An antibody Fv against a Chloroflexota nucleotidyltransferase

A loop alanine, with only a methyl group for a side chain, draws contacts from both chains of the starting antibody. It belongs to the target, a nucleotidyltransferase from a Chloroflexota bacterium, at a site that also offers acidic side chains, arginines and a nonpolar patch on the strands. Every structure and binding outcome described here comes from computation rather than experiment.

Target sequence: MTELLSPARPIRVQLDPDGVPTQLESAAGWQPVTRVLNRWRIDCDWWRRPVSREYWRLLIDDELAIECYCNRANAEWFVERVYD

Starting Fv: VH: QVQLQQSGPRLVRPSQTLSLTCAISGDSISSSFSAWSWIRQSPSRGLEWLGRTFYSSKWTNEYAVSVKSRITVNPDTSRNQFTLQLNSVTPEDTALYYCARLNKILVYGSFDYWGQGTLVTVSS VL: QSALTQPASVSGSPGQSITISCTGTSSDIGYYDYVTWYQQHPDKAPKVLLYYVSYRASGVSSRFSGSKSGNTASLTISGLQAEDQADYHCSSLASGNTWVFGGGTKLTVL

HC and LC mark the binder's heavy and light chains, and residues without a prefix are the target's. Numbering runs sequentially along each chain and follows no antibody scheme.

At the start, the alanine, A27, is surrounded by HC L102, HC K104, LC Y34 and LC L93. Each variant is made from the running best, initially this design, and compared with it.

The sequence containing HC L102E is predicted to bind the target far more loosely. The CDR-H3 leucine rests against A27, whereas the variant cannot be placed reliably on the target. A methyl group offers a carboxylate no compensation for lost water, which is the likely difficulty.

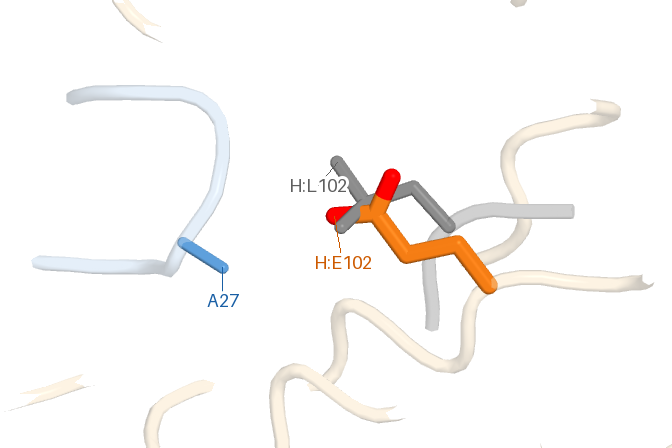
HC L102E beside A27, with the old side chain gray, the new one orange and target residues blue. Throughout, dashed lines are the polar contacts of just the one model drawn; some don't hold up in repeat predictions, and the text doesn't count them.

Engineered into the running best, LC D33Q and LC Y34N greatly loosen predicted binding. In CDR-L1, the aspartate forms a salt bridge with R12, while the tyrosine lies along E25, S26 and A27 and hydrogen-bonds to their stretch of backbone. No dependable complex emerges for the variant. Its amides can supply neither the charge nor the ring, and either loss could matter.

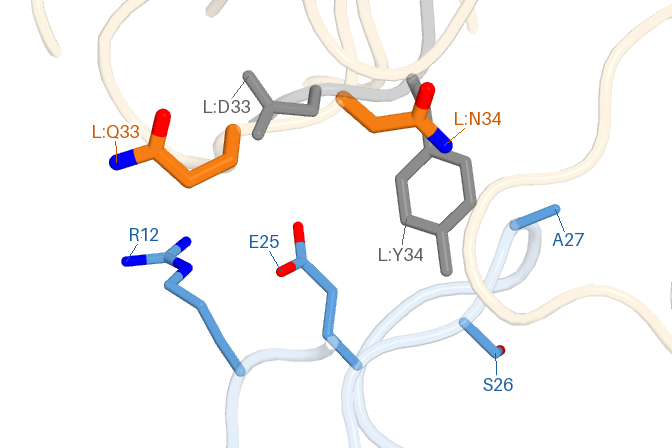
LC D33Q and LC Y34N with R12, E25, S26 and A27.

With HC L106R and LC Y32Q, the binder is expected to grip the target worse. The CDR-H3 leucine sits against I11, I66 and V79, and the CDR-L1 tyrosine only grazes the target. The new contacts are uncertain, but a charged arginine seems poorly suited to that nonpolar patch.

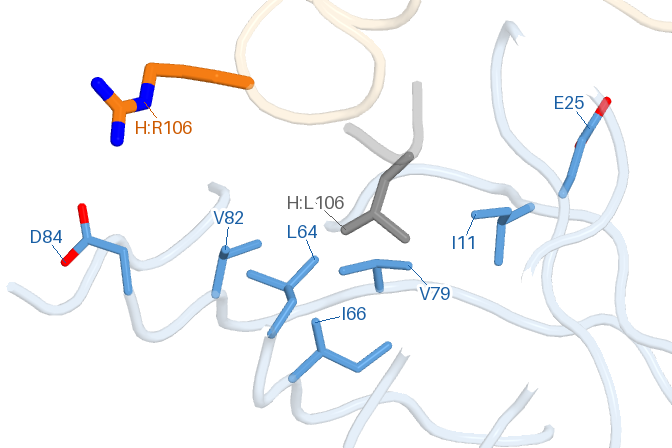
HC L106R, laid onto the earlier design's pose, near I11, I66 and V79.

The variant carrying HC R52F and HC L102Y binds much more loosely in the model. The original side chains contact A28 and A27, respectively, and the variant finds no convincing orientation. Rigid aromatic rings may crowd the alanine loop, although their separate effects are unknown.

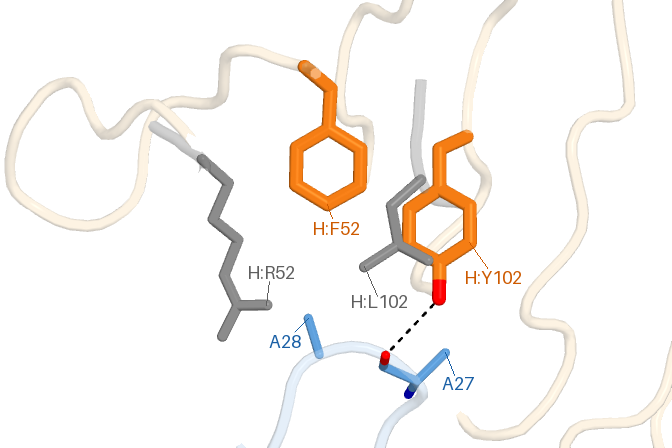
HC R52F and HC L102Y with A27 and A28.

Introduced together, LC Y34L and LC L93N sharply weaken computed binding. Both original residues touch A27, the leucine from CDR-L3. The variant's geometry is unresolved, but it plausibly suffers from losing the tyrosine's hydrogen bonds to the target backbone and from placing a polar amide beside a methyl group.

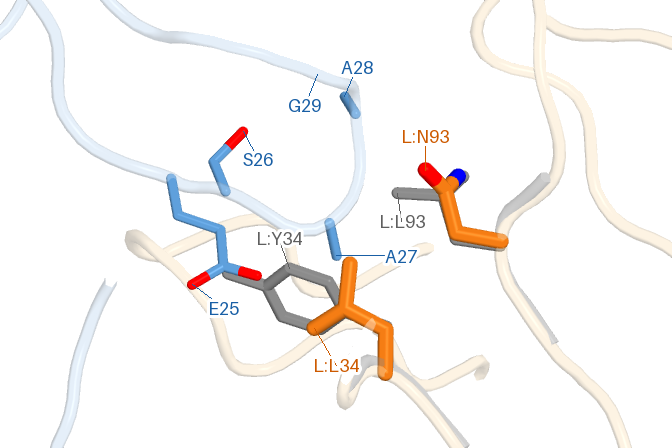
LC Y34L and LC L93N, laid onto the earlier design's pose, along E25 to G29.

With HC F33S and HC A35L, the binder is predicted to grip better, and it becomes the running best. In CDR-H1, the phenylalanine's contact with E63 and L64 gives way to a serine that brushes D84. The leucine just reaches A28, where the alanine had no lasting contact.

Larger changes appear in CDR-H3. HC K104 gains a salt bridge with E3, and HC I105 meets S26 and forms a backbone-to-backbone hydrogen bond with A27. Meanwhile HC R52 and HC F54 leave A28, and HC L106 leaves I11. The benefit may therefore be indirect, and neither substitution can claim it alone.

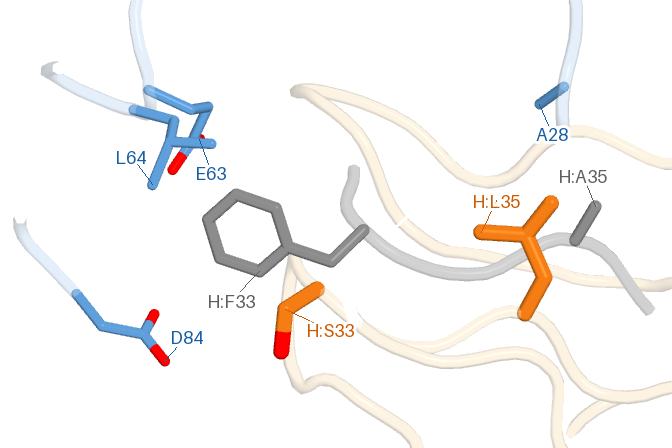
HC F33S and HC A35L with A28, E63, L64 and D84.

The sequence containing HC S57K and LC Y32N is computed to bind far more loosely. In CDR-H2, a serine that skims E63 becomes a lysine with salt bridges to D61 and D62. LC Y32 now lies against E25, G29 and W30, and its replacement keeps only E25, with a hydrogen bond. The recently gained bonds from HC K104 to E3 and HC I105 to A27 also disappear. The new charge pairs apparently do not repay these losses.

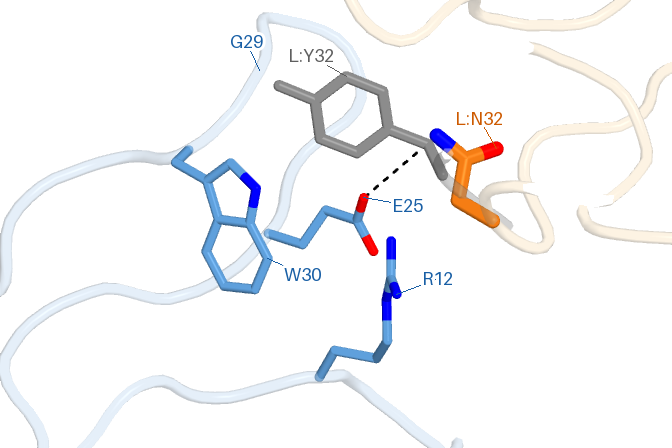
LC Y32N with R12, E25, G29 and W30.

Built into the running best, HC I29V and LC Y32N greatly loosen modelled binding. HC I29, in CDR-H1, has no persistent target contact, so suspicion falls on removing the tyrosine ring from E25, G29 and W30. Without a trustworthy structure for the variant, this remains an inference.

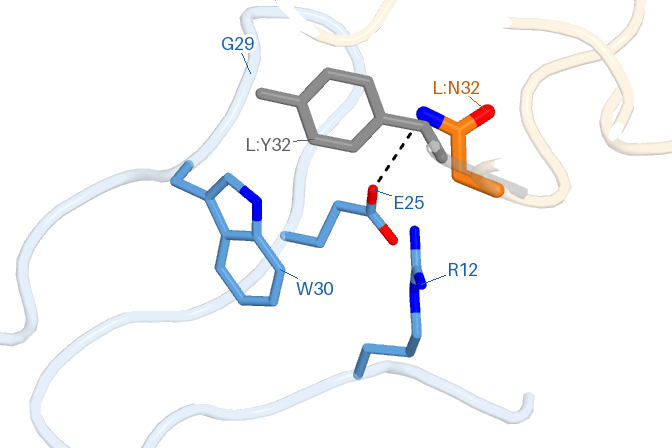
LC Y32N near R12, E25, G29 and W30.

With HC S33Y and LC Y34K, the predicted grip is far worse. The serine only approaches D84, but LC Y34 covers E25 to A27 and hydrogen-bonds to R9 and the E25 backbone. The variant has no well-defined placement. Lysine may be repelled by R9, and the new heavy-chain ring may disturb the rearranged loops.

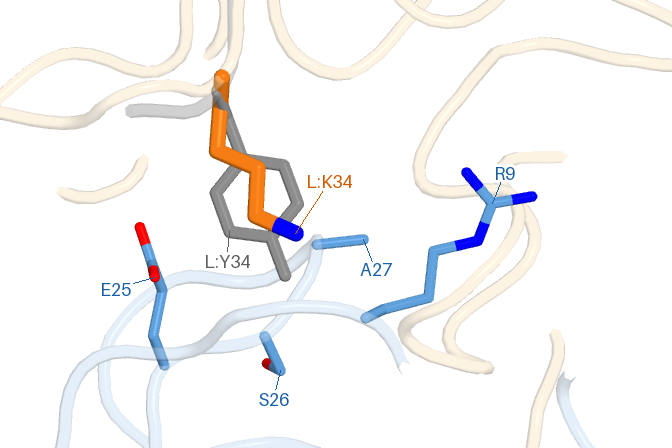
LC Y34K with R9, E25, S26 and A27.

The sequence containing LC Y32F and LC D33N is predicted to bind about as tightly as the running best, and is not carried forward. Phenylalanine keeps the contacts with E25, G29 and W30, suggesting that the hydroxyl is dispensable. Asparagine replaces a negative charge near E25 with an added hydrogen bond to it. That relief may be offset in CDR-H3, where the E3 salt bridge and the A27 backbone bond are lost.

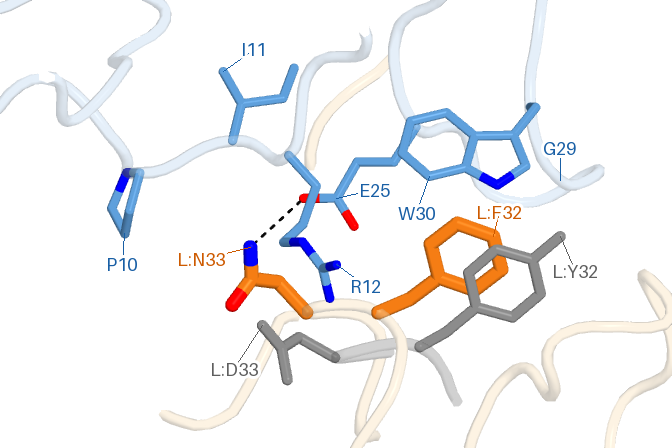
LC Y32F and LC D33N with R12, E25, G29 and W30.

Engineered into the running best, HC L102G tightens predicted binding and is kept. Glycine gives up the leucine's contact with A27, and the antibody shifts on the target. HC L35 now meets A27, HC R52 hydrogen-bonds to its backbone, and HC S33 reaches L64. In exchange, HC I105 leaves A27 and HC K104 loses its salt bridge. Removing the side chain seems to let the alanine loop settle differently, room that neither glutamate nor tyrosine would provide.

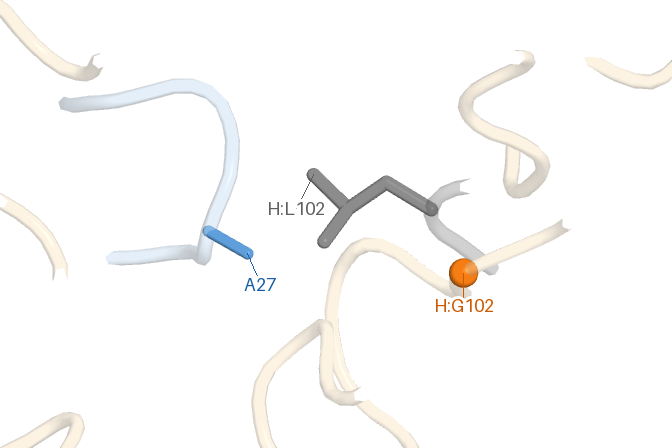
HC L102G beside A27.

With HC I29V and LC Y32N, tried again on this background, the binder is expected to grip better and becomes the running best. Neither isoleucine nor valine holds a steady target contact. The tyrosine by now leans only on E25, and the asparagine lightly touches E25 and R12. These contacts do not explain the gain, though the ring may have become cheaper to lose. Only HC L102G separates this variant from the earlier one in which the same pair fared far worse.

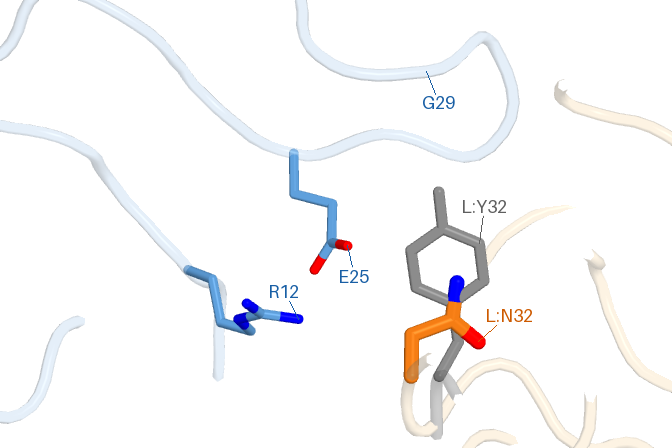
LC Y32N with R12, E25 and G29.

The variant carrying HC S33F and HC I105Q binds far more loosely in the model. The serine now hydrogen-bonds to D84, and the isoleucine lies against V79 and V82. The new arrangement is uncertain, but both substitutions look mismatched: phenylalanine cannot donate that bond, and glutamine brings polarity to the valines.

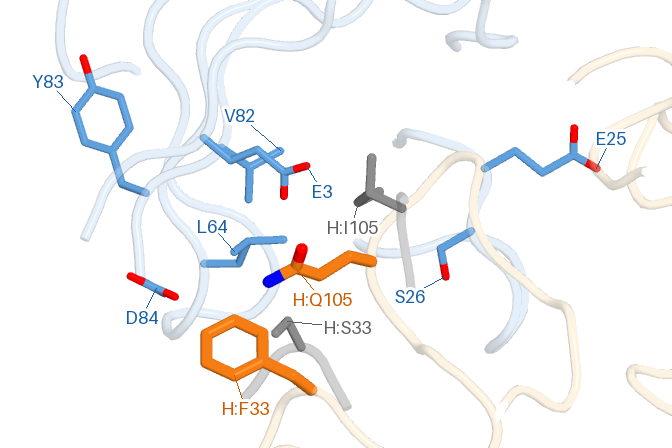
HC S33F and HC I105Q with L64, V82, Y83 and D84.

Placed in the running best, HC R52D and HC S56F severely weaken computed binding. These CDR-H2 residues make hydrogen bonds, the arginine to the A27 backbone and the serine to Q31 and D61. No reliable complex is obtained, perhaps because both side-chain donors vanish and a negative charge enters a loop facing acidic residues.

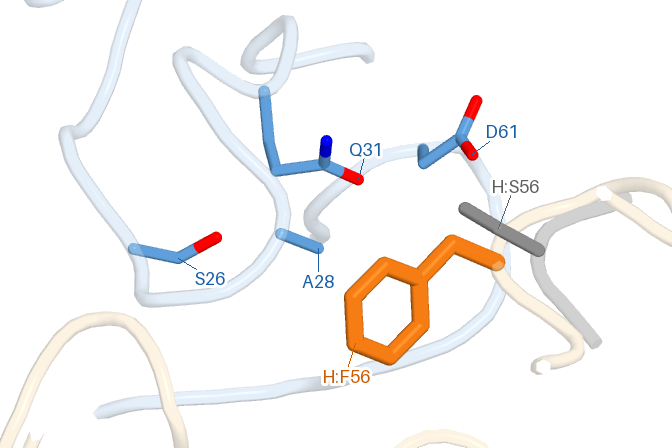
HC S56F, laid onto the earlier design's pose, with S26, A28, Q31 and D61.

With HC F54R and LC Y34F, the modelled grip is far worse. Arginine keeps the phenylalanine's contact with A28 and adds a salt bridge to D61. The light-chain ring stays against S26 and A27 but, lacking its hydroxyl, loses the bond to the E25 backbone. The antibody also shifts, parting HC L35 and HC R52 from A27 and HC S56 from Q31. These losses seem to outweigh both the salt bridge and a restored backbone bond between HC I105 and A27.

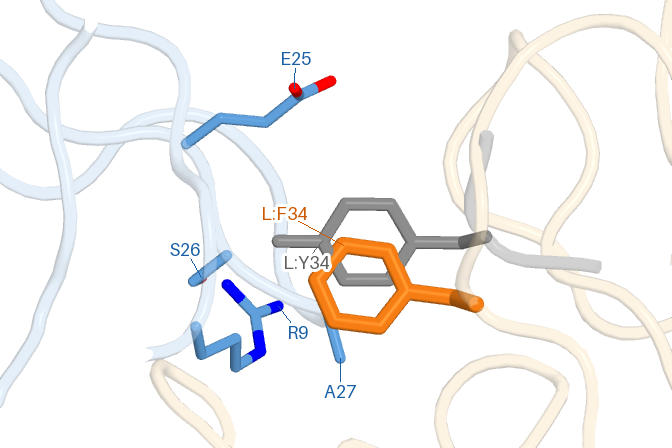
LC Y34F with R9, E25, S26 and A27.

The best design overall carries HC I29V, HC F33S, HC A35L, HC L102G and LC Y32N. It is predicted to bind far better than the starting Fv, with moderate confidence in the modelled interface.

Final Fv: VH: QVQLQQSGPRLVRPSQTLSLTCAISGDSVSSSSSLWSWIRQSPSRGLEWLGRTFYSSKWTNEYAVSVKSRITVNPDTSRNQFTLQLNSVTPEDTALYYCARGNKILVYGSFDYWGQGTLVTVSS VL: QSALTQPASVSGSPGQSITISCTGTSSDIGYNDYVTWYQQHPDKAPKVLLYYVSYRASGVSSRFSGSKSGNTASLTISGLQAEDQADYHCSSLASGNTWVFGGGTKLTVL

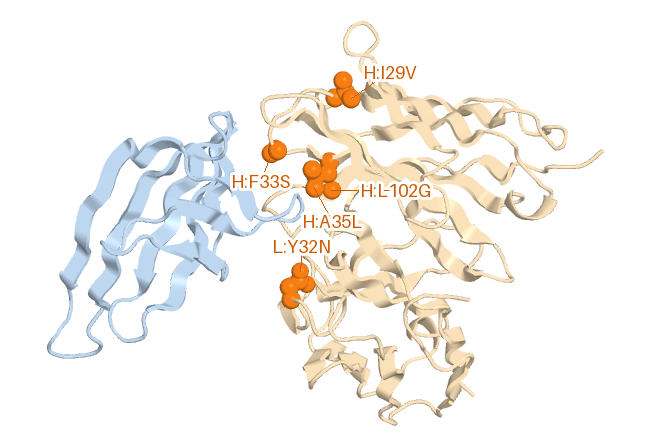
The final complex, with the target pale blue, the binder pale orange and side chains that differ from the start as orange spheres.

The predictions favor a binder that encloses A27 and A28 without crowding them. Glycine at HC position 102 leaves room, while HC L35, HC F54 and LC L93 supply nonpolar surfaces. Hydrogen bonds to the target backbone come from HC R52, the HC K104 backbone and LC Y34. That tyrosine appears worth keeping, since every variant replacing it fares far worse, though always alongside another substitution.

Around this center, the models favor small hydroxyl side chains, with HC S33 facing D84 and HC S56 facing Q31 and D61. They also favor aliphatic residues at HC positions 105 and 106, the former against V79 and V82. They argue against charge or added bulk at HC position 102, aromatic rings in place of those serines, and salt bridges to D61 gained at the expense of contacts with A27. LC position 32 depends on its surroundings, and asparagine is favored there only together with HC I29V, once HC L102G is in place.